The target is nuclear transport factor 2 from Agaricus bisporus.

Target sequence: MDLAAQFTQFYYPTFAANRAGLAALYRDDSKLTWEGGQVVGQAAIVEKLTTLPFQKVEHKVLTTDMQPMENNNLIIVVTGLLVVDDSQNPLQFSQAFVLKQVEQSFYVQNDVFRLNYGS

Starting minibinder: MSEKEKVKKLIDKNKSRLEEKFGKVYPAIPILIEDGELFFYPAFVESDDVEEVLKAYEEMFKDIEESDLSEKIKKTMKRELEIIKKVYLKLYQ

Predicted complex (target, then binder):
Amino acid sequence: MDLAAQFTQFYYPTFAANRAGLAALYRDDSKLTWEGGQVVGQAAIVEKLTTLPFQKVEHKVLTTDMQPMENNNLIIVVTGLLVVDDSQNPLQFSQAFVLKQVEQSFYVQNDVFRLNYGS
Amino acid sequence: MSEKEKVKKLIDKNKSRLEEKFGKVYPAIPILIEDGELFFYPAFVESDDVEEVLKAYEEMFKDIEESDLSEKIKKTMKRELEIIKKVYLKLYQ
Repeated sequence: MDLAAQFTQFYYPTFAANRAGLAALYRDDSKLTWEGGQVVGQAAIVEKLTTLPFQKVEHKVLTTDMQPMENNNLIIVVTGLLVVDDSQNPLQFSQAFVLKQVEQSFYVQNDVFRLNYGS
Repeated sequence: MSEKEKVKKLIDKNKSRLEEKFGKVYPAIPILIEDGELFFYPAFVESDDVEEVLKAYEEMFKDIEESDLSEKIKKTMKRELEIIKKVYLKLYQ
């Protein structure tokens, strides 16, 4: 079973449709680094994601890698294309998640997003 | 009935009820069952009708309590639903 695929098939459509719906995936100890800017905690992360400067966004996932970590945690690394506001110029992105298992669920403890400028 | 089948049945019931009332519902609660399979329980709605959304969350809490799911899964689902409810209230209240 591929937990990374299950996670990304939830995460990115939710990001596109309603980013506020991702709030339950983050906690007070969660950290997001978005293009070098770091925010900490559920409220700040949700505010960051919902105030990004685009109306529409679509992620096209190209690769997904997953490794188990200690304590049943997972690291997931995604590369793909980001389409913003129906632009004809998709942006390349990389994103890393650390999922921390808590009982019968998980949350995103770490989230690092980078646009891959320059080719 | 396996725990996987019980969770899926609850997901389908809840999705249908929320879609009928609010139109669009988003899967929001990750539930990891024993064999490592991950389900996303639908729980987040975009509606400014706070009273009706809170009533729907009360119904969902009752459904979880009354289900045949193990106490471990029920505890997890209730905790996650409380988080979603708090997030909803921060956004719409």

All structures and outcomes here come from computational prediction, and none has been confirmed by experiment.

The first design puts proline in place of the binder's Phe40, a second-strand residue lying against target Phe10 and Phe106. It ranks about the same, so the starting sequence remains the baseline. Proline keeps only the Phe10 contact, while the binder's first strand gains contacts and its third helix loses some, changes that may offset one another.

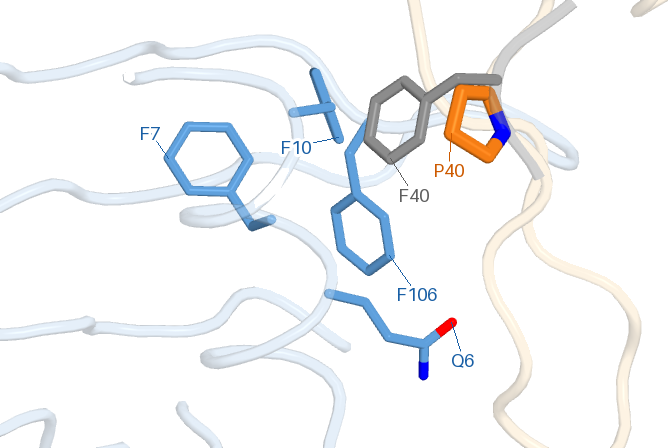
Proline in place of Phe40 near target Phe10 and Phe106, with the old side chain gray, the new one orange and target residues blue. Each close-up shows one of several predicted models, with close polar atoms joined by dashes; the text follows the consensus of the predictions, so the two can differ.

Next comes phenylalanine in place of Gly36, which sits in the binder's second strand and just grazes target Leu3 and Gln6. Predicted affinity decreases sharply. The binder can no longer be placed reliably, perhaps because this spot needs glycine's small size or backbone freedom.

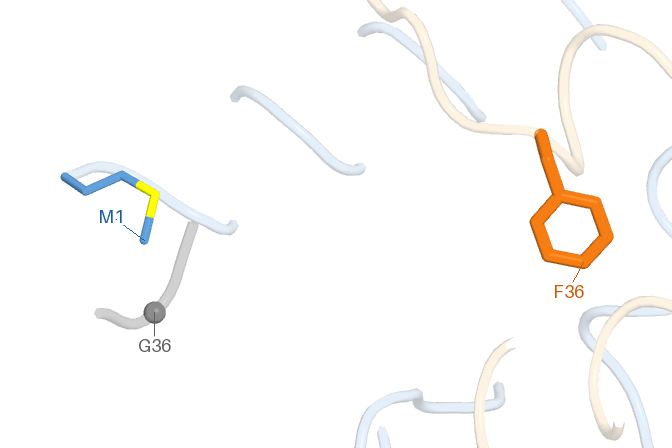
Phenylalanine in place of Gly36, overlaid on the earlier pose near target Met1.

With tyrosine in place of Phe40, the binder ring that meets target Phe10 and Phe106 acquires a hydroxyl. Predicted affinity is essentially unchanged, and phenylalanine stays. Like proline, tyrosine holds Phe10 and loses Phe106, suggesting that the latter contact is dispensable at this position.

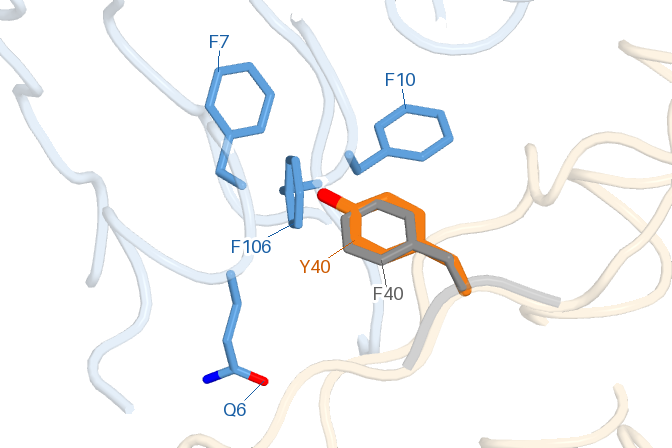
Tyrosine in place of Phe40, beside target Phe10 and Phe106.

In the binder's first strand, Pro30 rests on target Leu25 and Phe106 and makes a backbone hydrogen bond to Ser105. Alanine in place of Pro30 is predicted to bind worse. No dependable pose emerges, but proline's ring plausibly supplies both nonpolar surface and a restrained backbone.

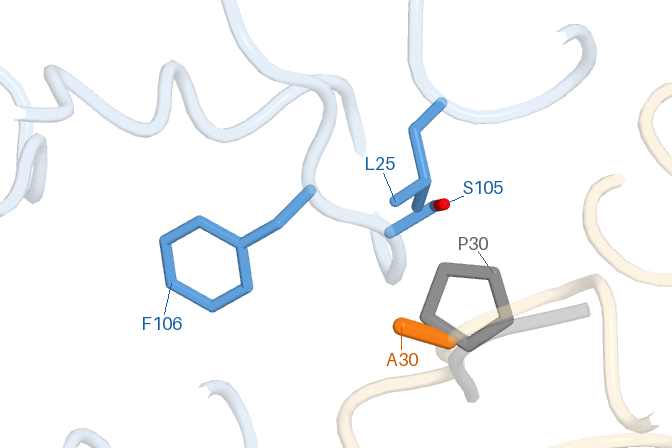
Alanine in place of Pro30, with target Leu25, Ser105 and Phe106.

Tryptophan in place of Ala28 alters a residue on the same strand that lightly brushes target Phe10, Gly21 and Ala24. This design is expected to be a much weaker binder. Its position on the target is uncertain, and there is probably too little room for an indole ring.

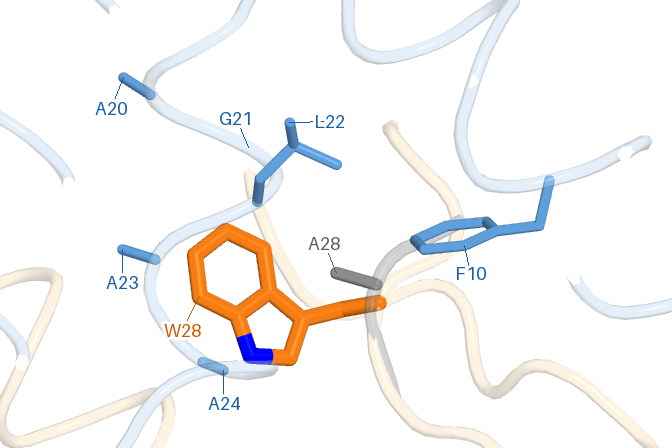
Tryptophan in place of Ala28, among target Phe10, Gly21 and Ala24.

On the binder's third helix, Lys75 leans against target Glu103 and forms a salt bridge with it. With arginine in place of Lys75, predicted affinity increases, and this becomes the baseline. Arginine retains the salt bridge without the packing; its broad guanidinium group may meet the carboxylate with better geometry.

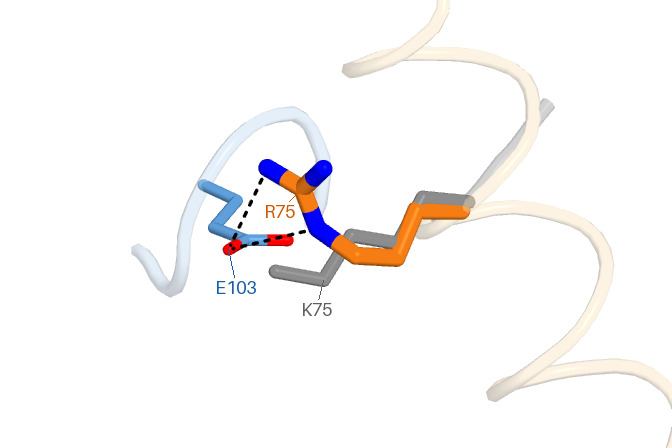
Arginine in place of Lys75, beside target Glu103.

The next design combines methionine in place of Pro27, which touches target Phe10 from the first strand, with arginine in place of Thr76, a third-helix residue that contacts target Gln104 and Ser105 and hydrogen-bonds to the Gln104 backbone. It ranks far worse. No trustworthy arrangement is found. Arginine could crowd threonine's site, or losing proline could loosen the strand, but the effects cannot be separated.

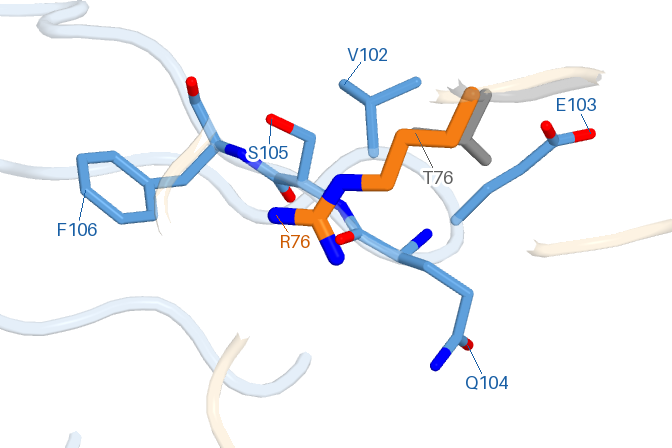
Arginine in place of Thr76, overlaid on the earlier pose near target Glu103, Gln104 and Ser105.

Valine in place of Pro30 comes together with valine in place of Leu38. The binder's proline covers target Leu25 and Phe106, while its second-strand leucine reaches target Leu3, Gln6 and Phe106. The pair is predicted to destabilize the complex. Val30 keeps only the backbone bond to target Ser105, and Val38 reaches only Leu3. Binder Phe40 picks up Gln6, but that apparently does not repay the lost hydrophobic packing.

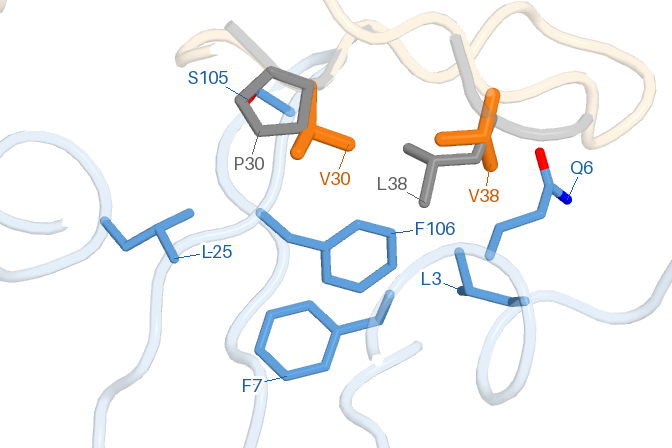
Valine in place of both Pro30 and Leu38, with target Leu3, Leu25, Ser105 and Phe106.

Lysine in place of Ile83 puts a charge on the binder's third helix where isoleucine lies against target Ala24 and Arg27. The design is predicted to bind worse. That packing disappears and the lysine sits near Arg27, so repulsion between positive charges is a likely contributor.

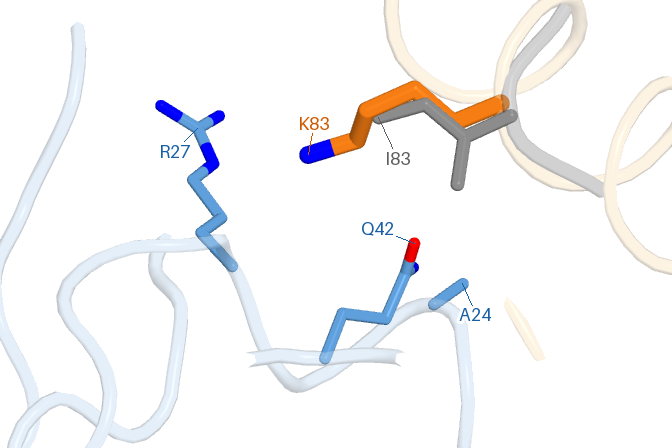
Lysine in place of Ile83, near target Ala24, Arg27 and Gln42.

Two second-strand mutations follow: isoleucine in place of Leu38, which contacts target Leu3, Gln6 and Phe106, and phenylalanine in place of Tyr41, which has no consistent target contact. The design ranks better, and both join Arg75 in the baseline. Ile38 keeps all of leucine's partners, the backbones of binder Ile38 and Gly36 hydrogen-bond to Gln6, and binder Leu32 gains target Ser105. Phe41 still makes no lasting contact. The strand may be better seated, though neither mutation can be credited alone.

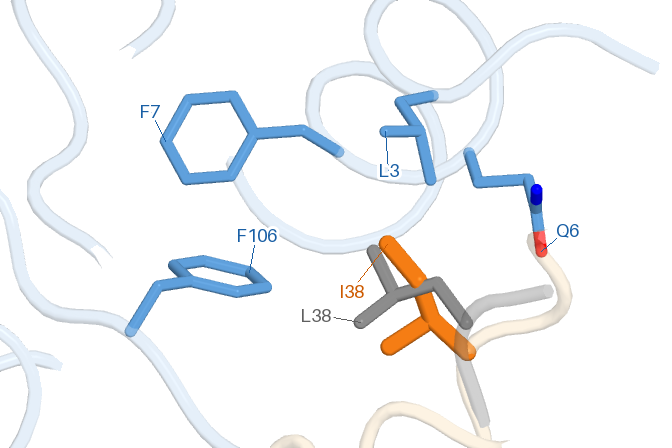
Isoleucine in place of Leu38, with target Leu3, Gln6, Phe7 and Phe106.

Valine in place of Ile84 trims a side chain on the binder's third helix that rests on target Ala24. This is predicted to stabilize the complex, and the mutation is carried forward. Valine only skims Ala24, so the contacts do not explain the gain; possibly the helix settles more easily over a smaller group.

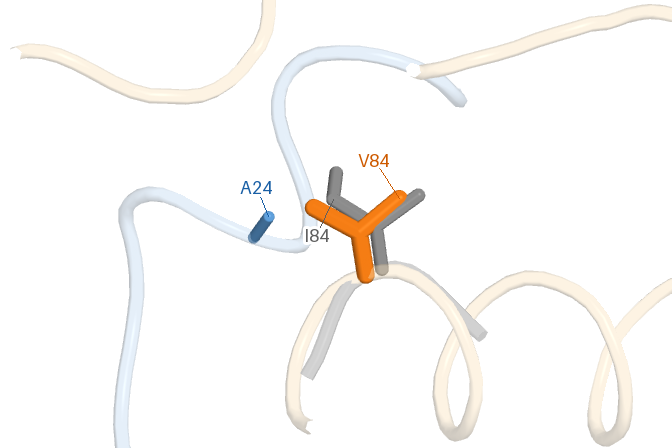
Valine in place of Ile84, beside target Ala24.

In this baseline, binder Gly36 makes a backbone hydrogen bond to target Gln6, and binder Arg75 pairs with target Glu103. With leucine in place of Gly36 and lysine in place of Arg75, predicted affinity decreases greatly. The salt bridge survives and binder Glu80 gains a hydrogen bond to target Ser105, but Leu36 loses the Gln6 bond. Both mutations probably cost something, since lysine undoes an earlier gain and a bulky residue at 36 has already fared poorly.

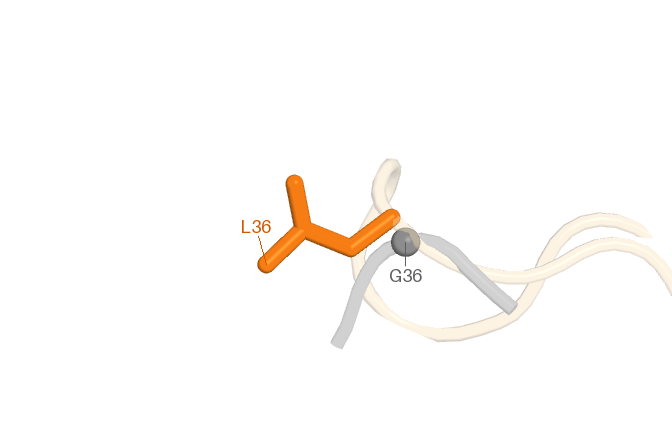
Leucine in place of Gly36, with no target residue near enough to draw.

Leucine in place of Phe39 changes a second-strand binder residue with no regular partner on the target. The ranking hardly moves, and the mutation is not kept. Leucine finds no partner either, which may be why the swap is tolerated.

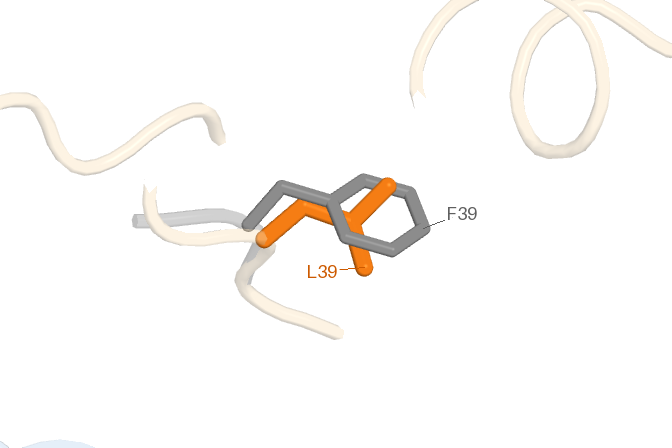
Leucine in place of Phe39, with no target residue within drawing range.

Another design has isoleucine in place of Gly36, whose backbone bonds to target Gln6, and glutamine in place of Glu46, a binder loop residue touching target Asn18. It is expected to be a far weaker binder. The pose shifts, neither new residue holds a contact, and binder Phe44 also lets go of Asn18. Earlier results make the loss of glycine the main suspect, though glutamine is never tested alone.

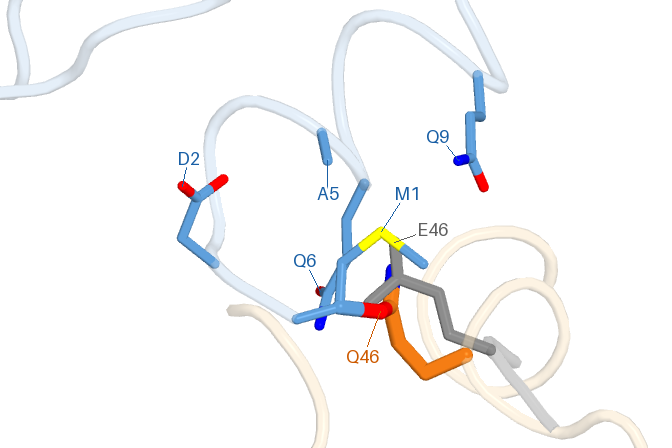
Glutamine in place of Glu46, with the old binder overlaid on the new pose and target Met1, Asp2, Ala5, Gln6 and Gln9 drawn.

On the binder's first strand, glutamine in place of Tyr26 is paired with proline in place of Leu32. The tyrosine lies on target Ala17 and Asn18. The leucine contacts target Gln101, Gln104, Ser105 and Phe106 and bonds backbone to backbone with Gln104. The result ranks far worse, with no reliable binding geometry. Proline has no amide hydrogen and could disrupt that backbone pairing, while losing the aromatic ring may add to the damage.

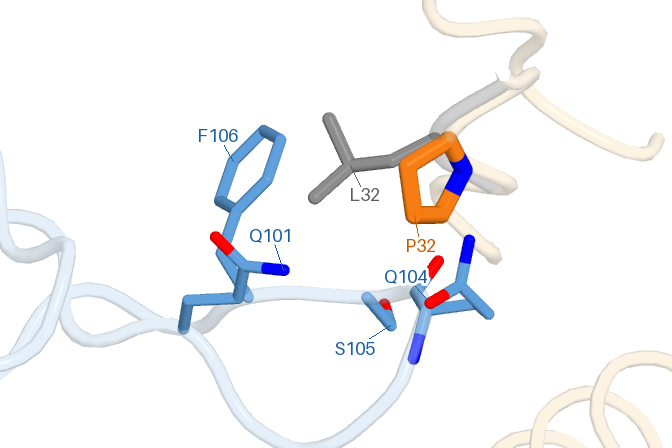
Proline in place of Leu32, overlaid on the earlier pose with target Gln101, Gln104, Ser105 and Phe106.

Alanine in place of Leu32 and alanine in place of Gly36 alter the binder's contacts with that same patch around target Gln104 and with target Gln6, respectively. The design is predicted to bind much worse. Both positions keep their backbone bonds, and Ala36 even touches target Leu3, but Ala32 loses all of leucine's packing. Hydrogen bonds alone seem insufficient, although strain at position 36 could also contribute.

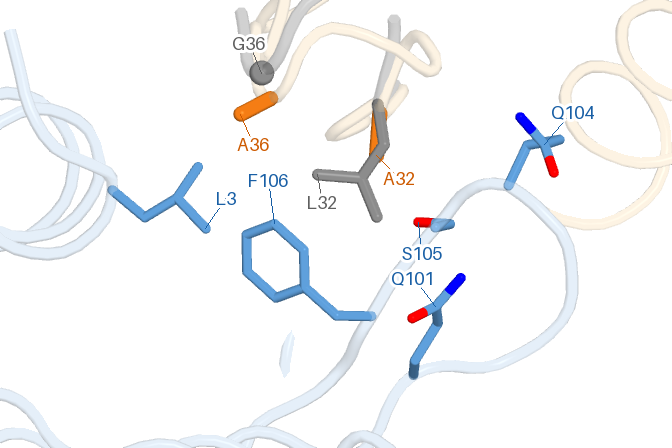
Alanine in place of both Leu32 and Gly36, with target Leu3, Gln101, Gln104 and Phe106.

Lysine in place of Glu37 reverses a charge on the binder's second strand, at a residue that scarcely reaches target Gln6. Predicted affinity stays about level, and the baseline stands. Lysine's contact is just as marginal, so charge appears to matter little here.

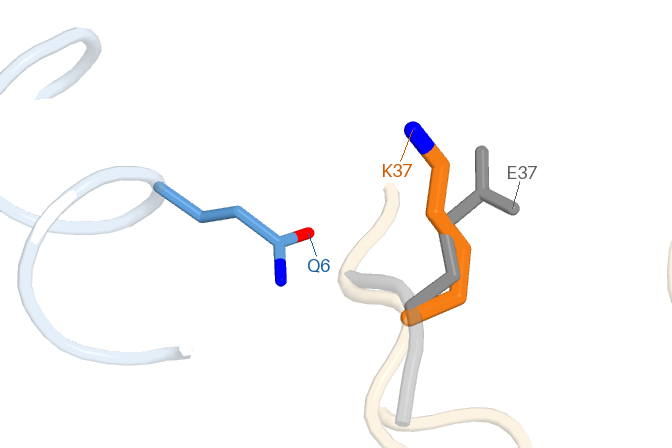
Lysine in place of Glu37, near target Gln6.

Serine in place of Ile31, a first-strand residue in glancing contact with target Gln104, is tried with lysine in place of Arg79, which forms a salt bridge from the third helix to target Glu103. Together they are predicted to destabilize the complex severely. The bridge persists and serine stays peripheral. Although hydrogen bonds appear elsewhere, binder Pro30 loses its bond to target Ser105, and binder Leu32 loses target Gln101 and Ser105. Isoleucine may help hold the strand in position, or lysine may be a poorer partner for Glu103.

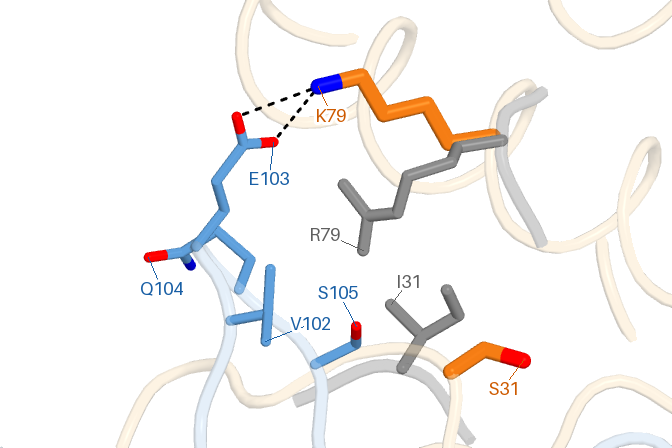
Lysine in place of Arg79 and serine in place of Ile31, with target Glu103, Gln104 and Ser105.

Lysine in place of Val84 lengthens and charges the binder side chain that skims target Ala24. Predicted affinity decreases steeply. Lysine now packs against Ala24, but binder Ile83 loses its own contact there. Given that valine also outranks isoleucine, this position seems to suit a compact nonpolar residue.

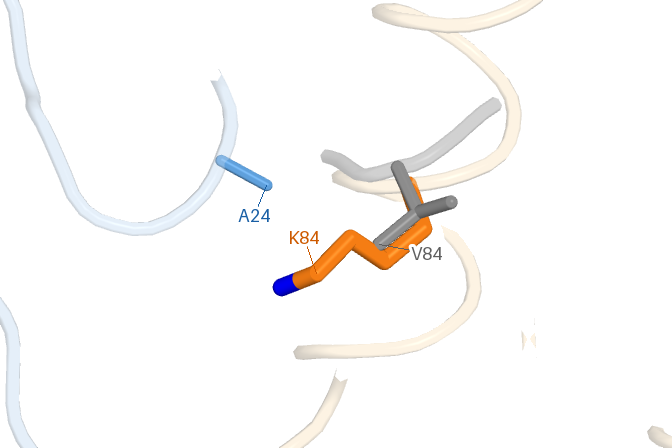
Lysine in place of Val84, beside target Ala24.

The best design overall carries isoleucine in place of Leu38, phenylalanine in place of Tyr41, arginine in place of Lys75 and valine in place of Ile84. It ranks far better than the start, and its interface is predicted with confidence.

Final sequence: MSEKEKVKKLIDKNKSRLEEKFGKVYPAIPILIEDGEIFFFPAFVESDDVEEVLKAYEEMFKDIEESDLSEKIKRTMKRELEIVKKVYLKLYQ

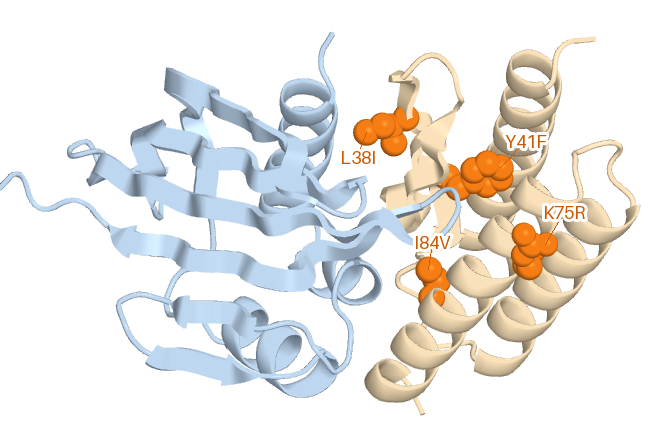
The final complex, with the target pale blue, the binder pale orange and side chains that differ from the start as orange spheres.

For this target, the predictions favor a binder whose strands cover the nonpolar surface formed by target Leu3, Phe10, Leu25 and Phe106. On the binder, that means proline at 30, leucine at 32, isoleucine at 38 (tested only alongside Phe41) and glycine at 36, with backbone hydrogen bonds to target Gln6, Gln104 and Ser105. The third helix supplies matching charges, with arginines at 75 and 79 for target Glu103 and glutamate at 80 for target Arg27. Near target Ala24, it does best with a hydrophobic residue at 83 and a compact one at 84.

Binder positions 37, 39 and 40 tolerate the replacements tried. The predictions argue against bulk at 28, lysine at 83 or 84, and replacing Pro30 or Gly36. Shorter side chains at 31, 32 and 38 also look risky, though that evidence comes only from paired mutations.